# Exploring substitutions in a nanobody against RlpA

The target is the probable endolytic peptidoglycan transglycosylase RlpA from a Marinimicrobia bacterium.

Target sequence: MVYKGISSYYGPKFHGKLTANGEIFDMYGVTAAHKEFPFNTVTRVTNENNGKSLIIRINDRGPYVGDRILDCSFGAAKKLGFVSEGTAPVKIEILEWGDGEYMHHD

Starting nanobody, numbered sequentially along the chain: EVQLQESGGGLVQAGGSLRLSCAASGSISSNSMMGWYRQAPGKQREVVAVIFSSGTASYVDSVKGRFTISRDNAKNTVYLQMNSLKPEDTAVYYCNVRGVDRPYGQEWGKGTLVTVSS

The two are predicted to dock like this:
């Protein structure tokens, strides 16, 4: 299953805070936010401008503004090569739908 | 606890059609992904189709144009219309639900056998 749209990224404001699935957000890690994918969905994300690909796990919710389909961690955006552009057109290939488990840090 | 009950499986000739249904009992998330998966003998379970509460559906390439997933959110029921069936569609078909919002987690149905004869 394949989805296409615009990805952005996020980082410093959220680093060290809990993601929507209850994990501690590491902006240097390889994770992303999506509005509807079950938590822990495993994807292959391709930057369609440069052809770079990366395996990314969904652990957060959003983006809710700007008609974007995905919001990568800074680390993921760096590996995909779109930090300077701020956004990129992406292809999202579902490798495995997540179990939907909430991970919570007390 | 959510329980899923599939129905509509059976034996059908190649080129024929079947319609699978799966009703969820209990509390499921008002925002969920429901889907159909299948497992052929000696193979791993694979996704066939998924549908979100929004009505957005996605399909594995091998069934695009032949299968249609739909859902009735008021009845917590998901359907799979299977047309132009092929022998390679023979499998046990499983219903699944996964919470997008609370309550989280997933549940599987017990499966319904679909056999497509040549």
């Amino acid at each position: 299953m394949v989805y296409k749209g615009i990805s952005s990224y996020y980082g410093p404001k959220f680093h060290g805070k809990l993601t929507a699935n209850g994990e501690i957000f590491d902006m240097y890690g390889v994770t992303a936010a999506h509005k509807e994918f079950p938590f822990n969905t495993v994807t292959r994300v391709t930057n369609e401008n440069n052809g770079k690909s990366l395996i990314i796990r969904i652990n957060d919710r959003g983006p809710y503004v700007g008609d974007r389909i995905l919001d990568c961690s800074f680390g993921a955006a760096k590996k995909l090569g779109f930090v300077s552009e701020g956004t990129a057109p992406v292809k999202i290939e579902i490798l495995e739908w997540g179990d939907g488990e909430y991970m919570h840090h007390d | 606890e959510v329980q899923l009950q599939e129905s509509g499986g059976g034996l059908v000739q190649a080129g024929g059609s079947l319609r699978l249904s799966c009703a969820a009992s209990g509390s499921i998330s008002s925002n969920s992904m429901m889907g159909w998966y299948r497992q052929a003998p000696g193979k791993q379970r694979e996704v066939v189709a998924v549908i979100f509460s929004s009505g957005t559906a996605s399909y594995v390439d091998s069934v695009k144009g032949r299968f249609t997933i739909s859902r009735d959110n008021a009845k917590n029921t998901v359907y799979l219309q299977m047309n132009s069936l092929k022998p390679e569609d023979t499998a046990v078909y499983y219903c699944n639900v996964r919470g997008v919002d609370r309550p989280y987690g997933q549940e599987w149905g017990k499966g319904t056998l679909v056999t497509v004869s040549s």

All structures and outcomes here are computational predictions that have not been tested experimentally.

## R98Q

What happens when R98, in the binder's CDR3, becomes glutamine? The substitution is predicted to be very harmful. Arginine lies against target P38 and hydrogen-bonds to the backbone of target W97 and G98, whereas the candidate has no reliable placement. Glutamine may offer too little nonpolar surface to the proline ring. The starting design remains the parent sequence, on which the next candidate is built.

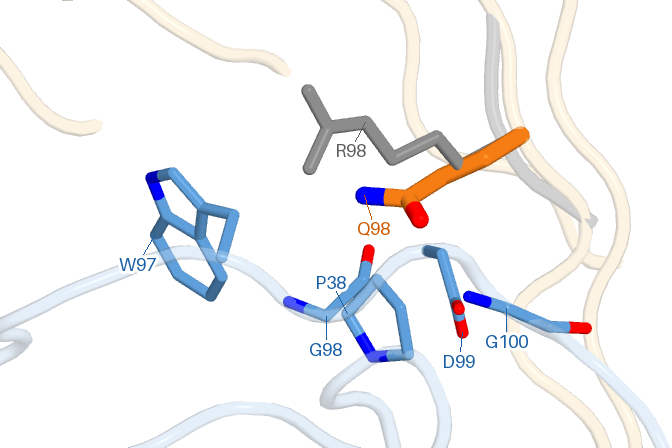
R98Q overlaid on the parent's pose near target P38, W97 and G98, with the old side chain gray, the new one orange and target residues blue. Here and below, any dashes link polar atoms that lie close in one sampled model; a bond that most other predictions lack is treated as absent in the text.

## S54M/G105D

How does the binder fare with methionine at CDR2 position 54 and aspartate at CDR3 position 105? It comes out far behind in the prediction. In the parent sequence, S54 hydrogen-bonds to target E36, and G105 pairs backbone to backbone with target G100. The candidate's pose is uncertain. Aspartate could be repelled by nearby target D99 and E101, but either substitution may be responsible.

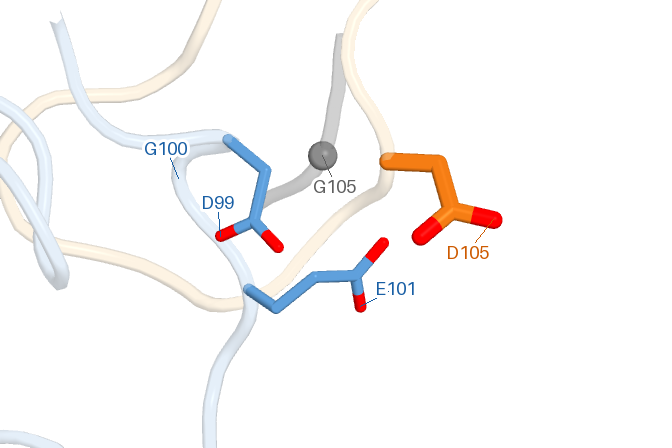
G105D overlaid on the parent's pose beside target D99, G100 and E101.

## F52Y/Y59L

What if the binder's CDR2 takes tyrosine at 52 and leucine at 59? The calculation strongly disfavors the pair and finds no dependable pose. Binder F52 rests against target E36, F37 and W97, while Y59 only grazes target M1. An added hydroxyl may fit poorly where the phenyl ring sits, although Y59L could also contribute.

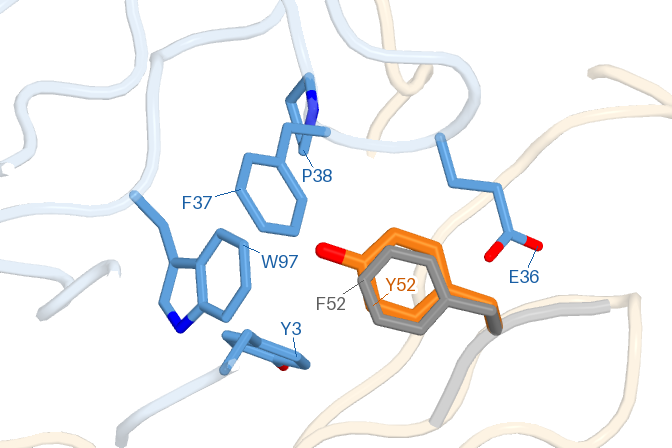
F52Y superimposed on the parent's pose among target E36, F37 and W97.

## R98P/V100I

Do proline at 98 and isoleucine at 100 suit the binder's CDR3? Together they are predicted to impair binding severely. In the parent sequence, R98 reaches target P38, W97 and G98, while V100 touches target E36 and hydrogen-bonds through its backbone to target R61. No convincing arrangement replaces these contacts. Proline may distort the base of the loop, but its effect cannot be separated from that of isoleucine.

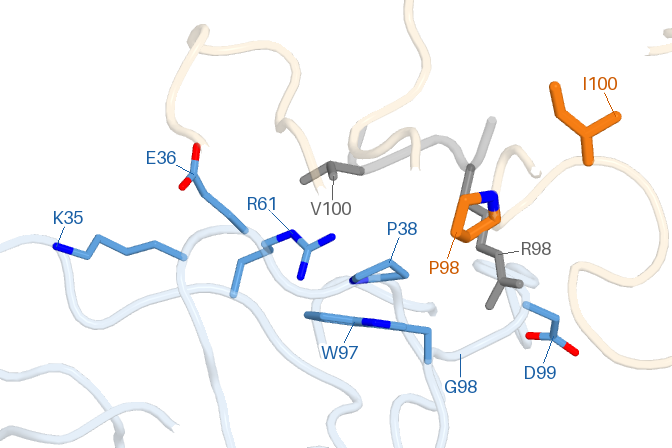
R98P/V100I with target E36, P38, R61 and W97.

## V50Y

What does a tyrosine in place of V50 do in the binder's CDR2? It makes a much poorer predicted binder. Valine nestles against target M1 and W97, whereas the tyrosine candidate cannot be placed with confidence. The space probably suits a compact hydrophobic group and is too tight for an aromatic ring.

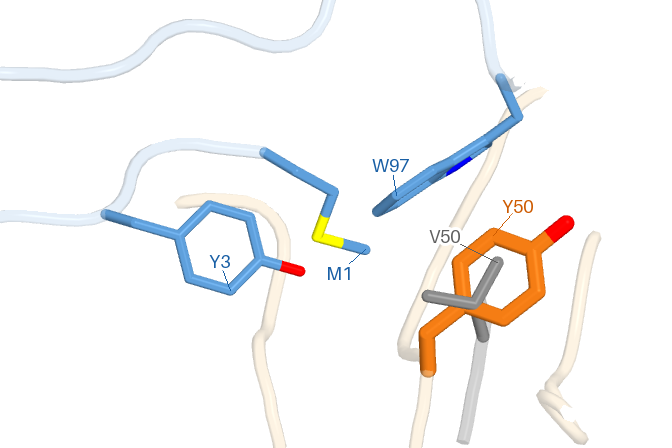
V50Y with target M1, Y3 and W97.

## F52H/V100I

How does histidine at binder position 52 combine with isoleucine at 100? The pair is predicted to be very harmful, and its pose is unresolved. Histidine is smaller and more polar than phenylalanine, so it may cover target F37 and W97 less well. Isoleucine also adds bulk where valine meets target E36, leaving the cause open.

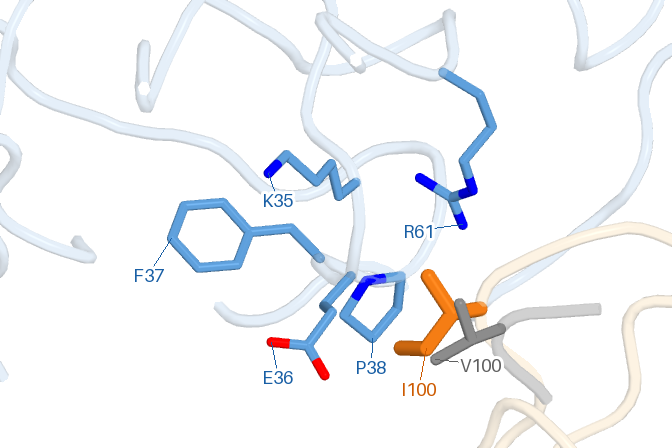
V100I overlaid on the parent's pose near target E36, P38 and R61.

## V100Q

What follows when the binder's V100 alone changes to glutamine? The candidate comes out behind in the prediction. Glutamine hydrogen-bonds to the backbone of target E36 and touches target P38 and R61. However, valine's backbone hydrogen bond to R61 disappears, and binder Y104 loses contact with target F39. The longer side chain may shift CDR3 enough to cost more than its new contacts supply.

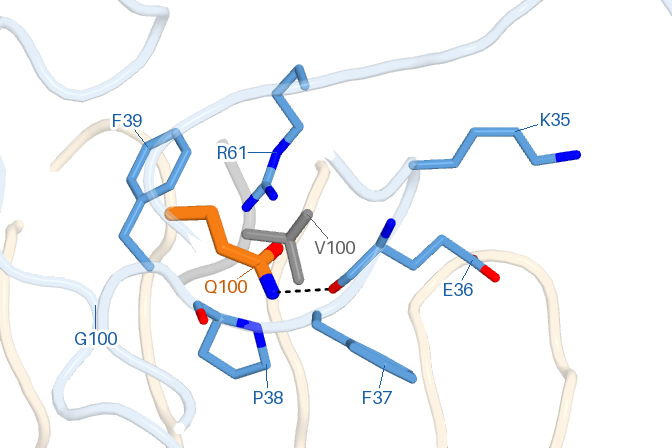
V100Q with target E36, P38, F39 and R61.

## R102Y

Does it matter if R102 in the binder's CDR3 becomes tyrosine? The substitution is predicted to be harmless but brings no clear gain, so it is not kept. Arginine only brushes the target's Y102, and the new tyrosine makes no consistent target contact. This side chain seems to contribute little to the interface.

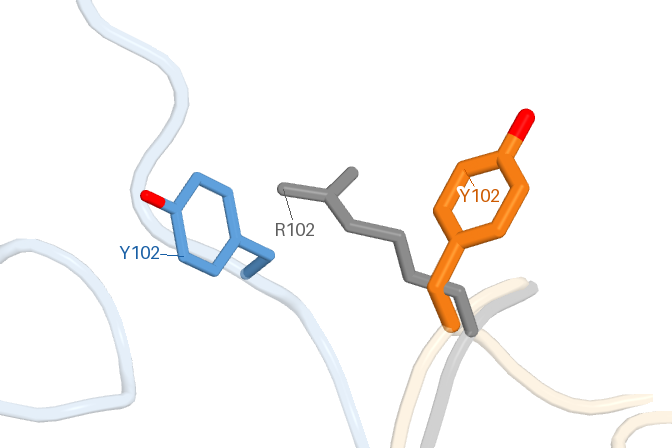
Binder substitution R102Y with the target's Y102.

## S54G/R98I

What comes of glycine at binder position 54 together with isoleucine at 98? The pair is predicted to improve binding, and both substitutions enter the parent sequence.

G54 gives up serine's hydrogen bond to target E36 and has no lasting target contact. I98 loses arginine's hydrogen bonds to the backbone of target W97 and G98 but still lies against target P38. These losses alone do not explain a gain. Isoleucine may give the proline ring a nonpolar partner that glutamine could not, or glycine may ease the CDR2 turn. Neither can be credited separately.

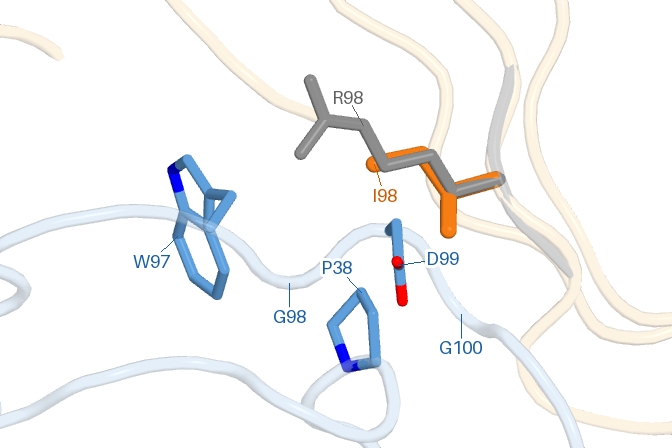
R98I with target P38, W97 and G98.

## S58L

How does the new parent sequence respond to leucine at CDR2 position 58? The result is a poorer predicted binder. Serine touches target M1 and hydrogen-bonds to target Y3. Leucine contacts target M1, Y3 and W97, but its side chain cannot hydrogen-bond. A polar interaction appears to be worth more here than broader hydrophobic contact.

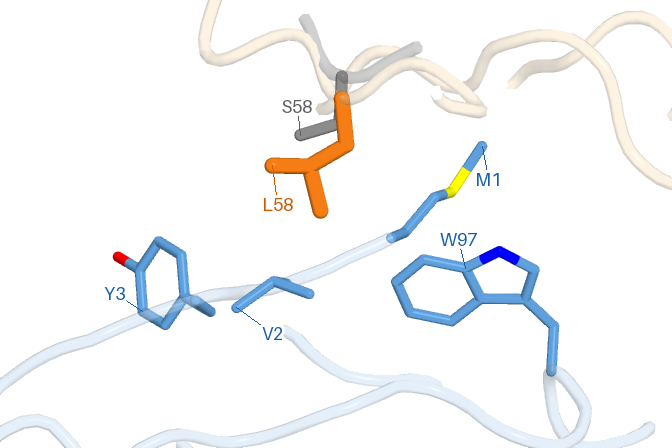
S58L with target M1, Y3 and W97.

## S58F/V100I

What about phenylalanine at binder position 58, paired with isoleucine at 100? This candidate is strongly disfavored by the calculation and has no trustworthy pose. Phenylalanine removes the hydroxyl that bonds to target Y3, while isoleucine enlarges the side chain beside target E36. Each candidate carrying V100I has fallen far behind, but always with another substitution that could account for it.

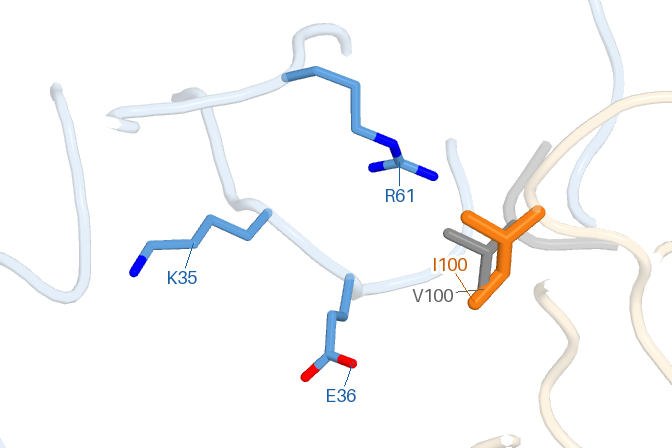
V100I superimposed on the parent's pose beside target K35, E36 and R61.

## V50F/V100N

What if the binder's V50 becomes phenylalanine and V100 becomes asparagine? Binding is predicted to be greatly impaired, and the new contacts cannot be assigned. A ring at 50 may crowd target M1 and W97, as suspected for tyrosine. Asparagine might also disturb the loop beside target E36 and R61, as glutamine appears to do.

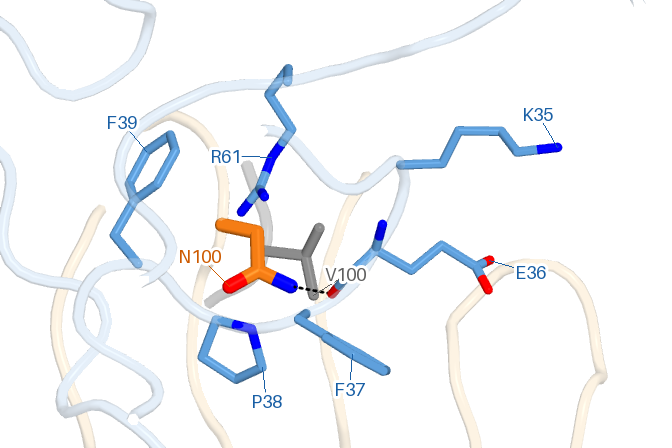
V100N with target E36, P38 and R61.

## V50G/Y59A

How does trimming the binder's CDR2, to glycine at 50 and alanine at 59, turn out? The candidate lands far behind in the prediction, without a settled pose. Glycine removes the side chain that meets target M1 and W97, and alanine removes a ring that skims M1. Position 50 may need filling as well as a limit on size, though Y59A could share the blame.

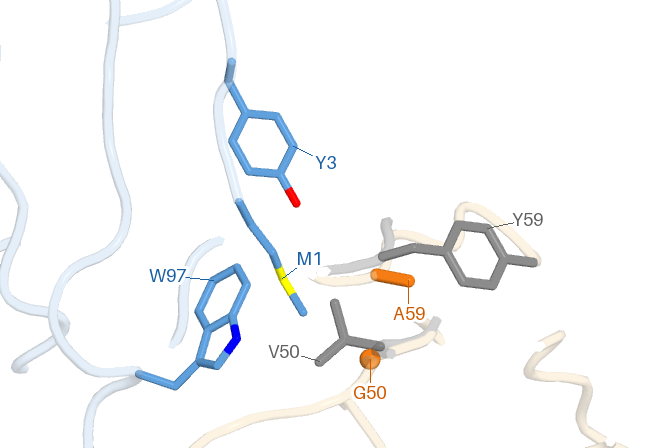
V50G/Y59A with target M1, Y3 and W97.

## S58F/G105S

What is the effect of phenylalanine at binder position 58 with serine at 105? The combination is predicted to be very harmful, and its placement is unreliable. Both original residues make hydrogen bonds, S58 to target Y3 and G105 to the backbone of target G100. The ring cannot replace serine's bond, and a side chain at 105 may hinder the close approach that glycine allows.

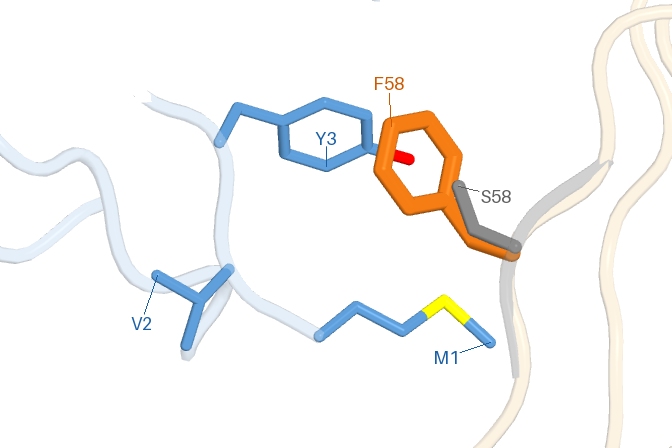
S58F overlaid on the parent's pose near target M1, V2 and Y3.

## S58Y/G99D

Where does the binder stand with tyrosine at 58 and aspartate at CDR3 position 99? It is a far poorer predicted binder, with no well-defined pose. Tyrosine has a hydroxyl, but probably holds it too far out to reproduce serine's bond to target Y3. Binder G99 lightly touches target G100, so aspartate could also bring negative charge near target D99 and E101.

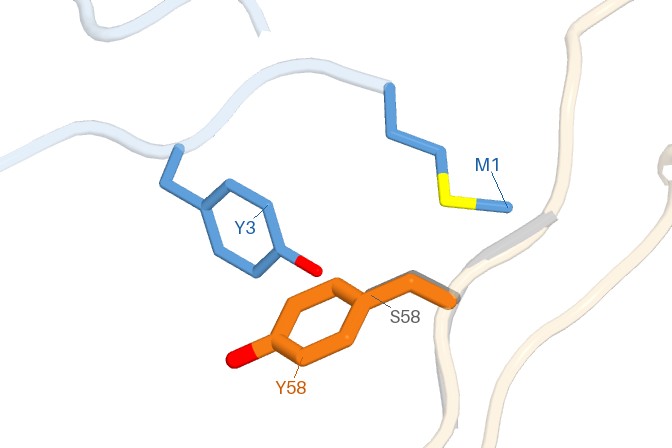
S58Y superimposed on the parent's pose beside target M1 and Y3.

## Y59E/Y104N

What happens when binder Y59 becomes glutamate and Y104, in CDR3, becomes asparagine? The calculation disfavors the pair. Position 59 just grazes target M1 both before and after. Y104 lies against target F39 and Y102, whereas asparagine keeps only the Y102 contact and adds a hydrogen bond to the backbone of target G100.

Binder R102 now leans on target Y102, but binder G105 loses its backbone bond to G100. These shifts suggest Y104N as the main cause without isolating it.

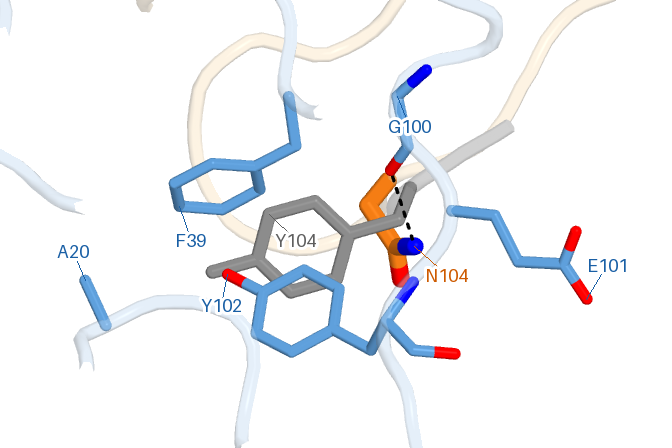
Y104N with target F39, G100 and Y102.

## M33V

How does valine serve in place of M33 in the binder's CDR1? It is predicted to impair binding sharply. Methionine spans target P38 and W97, while valine reaches only P38. Both side chains are hydrophobic, so length and flexibility are probably what matter here.

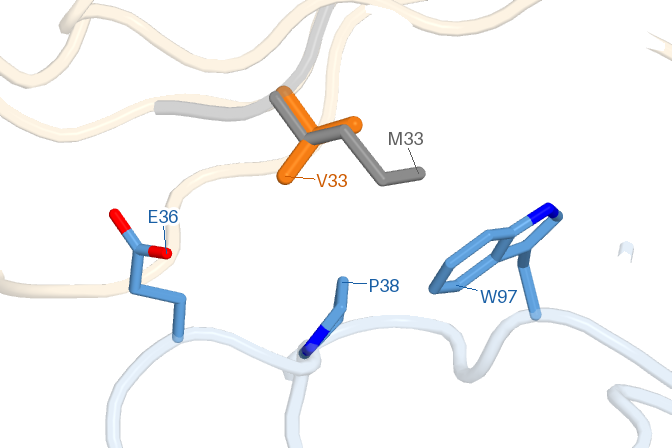
M33V with target E36, P38 and W97.

## G99P/Y104E

What results from proline at 99 and glutamate at 104 in the binder's CDR3? The candidate comes out far behind in the prediction. Like glycine, proline only brushes target G100, and it adds a faint contact with target P38. Glutamate gives up tyrosine's contacts with target F39 and Y102 and merely skims target D99, G100 and E101, where like charges may repel.

Binder I98 gains contact with target D99, and binder P103 with target Y102, but G105 loses its backbone bond to target G100. As with Y59E/Y104N, that bond disappears along with the ring, suggesting that Y104 helps position the loop.

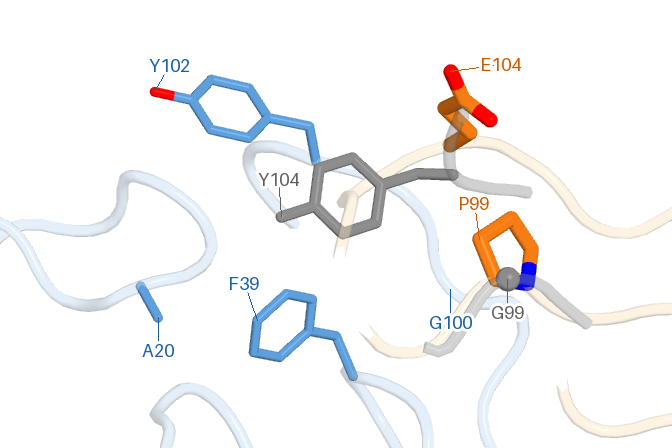
G99P/Y104E with target F39, G100 and Y102.

## S58N

What does asparagine do at binder position 58? It is predicted to be helpful and joins the parent sequence. Asparagine keeps the contact with target M1 and rests against target Y3, exchanging serine's hydrogen bond to Y3 for one to the backbone of target V2. It seems to add contact while retaining a polar anchor, a combination that leucine cannot offer and for which tyrosine may be too large.

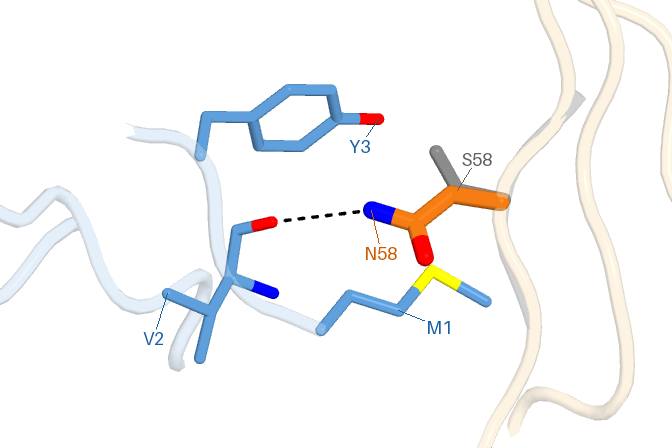
S58N with target M1, V2 and Y3.

## S54G/S58N/R98I

The best design overall carries S54G/S58N/R98I. It is a far better predicted binder than the starting nanobody, and its interface is modelled with moderate confidence.

Final sequence: EVQLQESGGGLVQAGGSLRLSCAASGSISSNSMMGWYRQAPGKQREVVAVIFSGGTANYVDSVKGRFTISRDNAKNTVYLQMNSLKPEDTAVYYCNVIGVDRPYGQEWGKGTLVTVSS

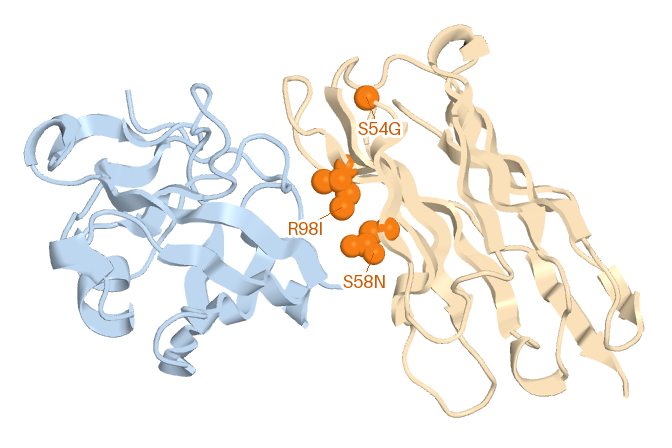
The whole final complex, with the target pale blue, the binder pale orange and the S54G/S58N/R98I side chains as orange spheres.

## What the predictions favor against RlpA

The predictions favor a fitted hydrophobic surface over target M1, F37, P38 and W97. On the binder, this means a long, flexible methionine at 33, a compact valine at 50 and phenylalanine at 52, supported by framework V47 against target M1 and W97. Isoleucine at 98, against target P38, is favored in combination with glycine at 54. Near the target's N terminus, binder position 58 does best with a small hydrogen-bonding side chain, with asparagine ahead of serine.

In CDR3, the calculation favors keeping V100 with its backbone bond to target R61, aromatic Y104 against target F39 and Y102, and G105 paired with the backbone of target G100. Binder Q106 also touches target D99 in the final model, while binder position 102 accepts arginine or tyrosine about equally.

The clearest things to avoid in the binder, judging from single substitutions, are valine at 33, tyrosine at 50, leucine at 58 and glutamine at 98 or 100. Aromatic rings at 58 and acidic residues facing target D99 to E101 are also disfavored, though that evidence comes only from paired substitutions.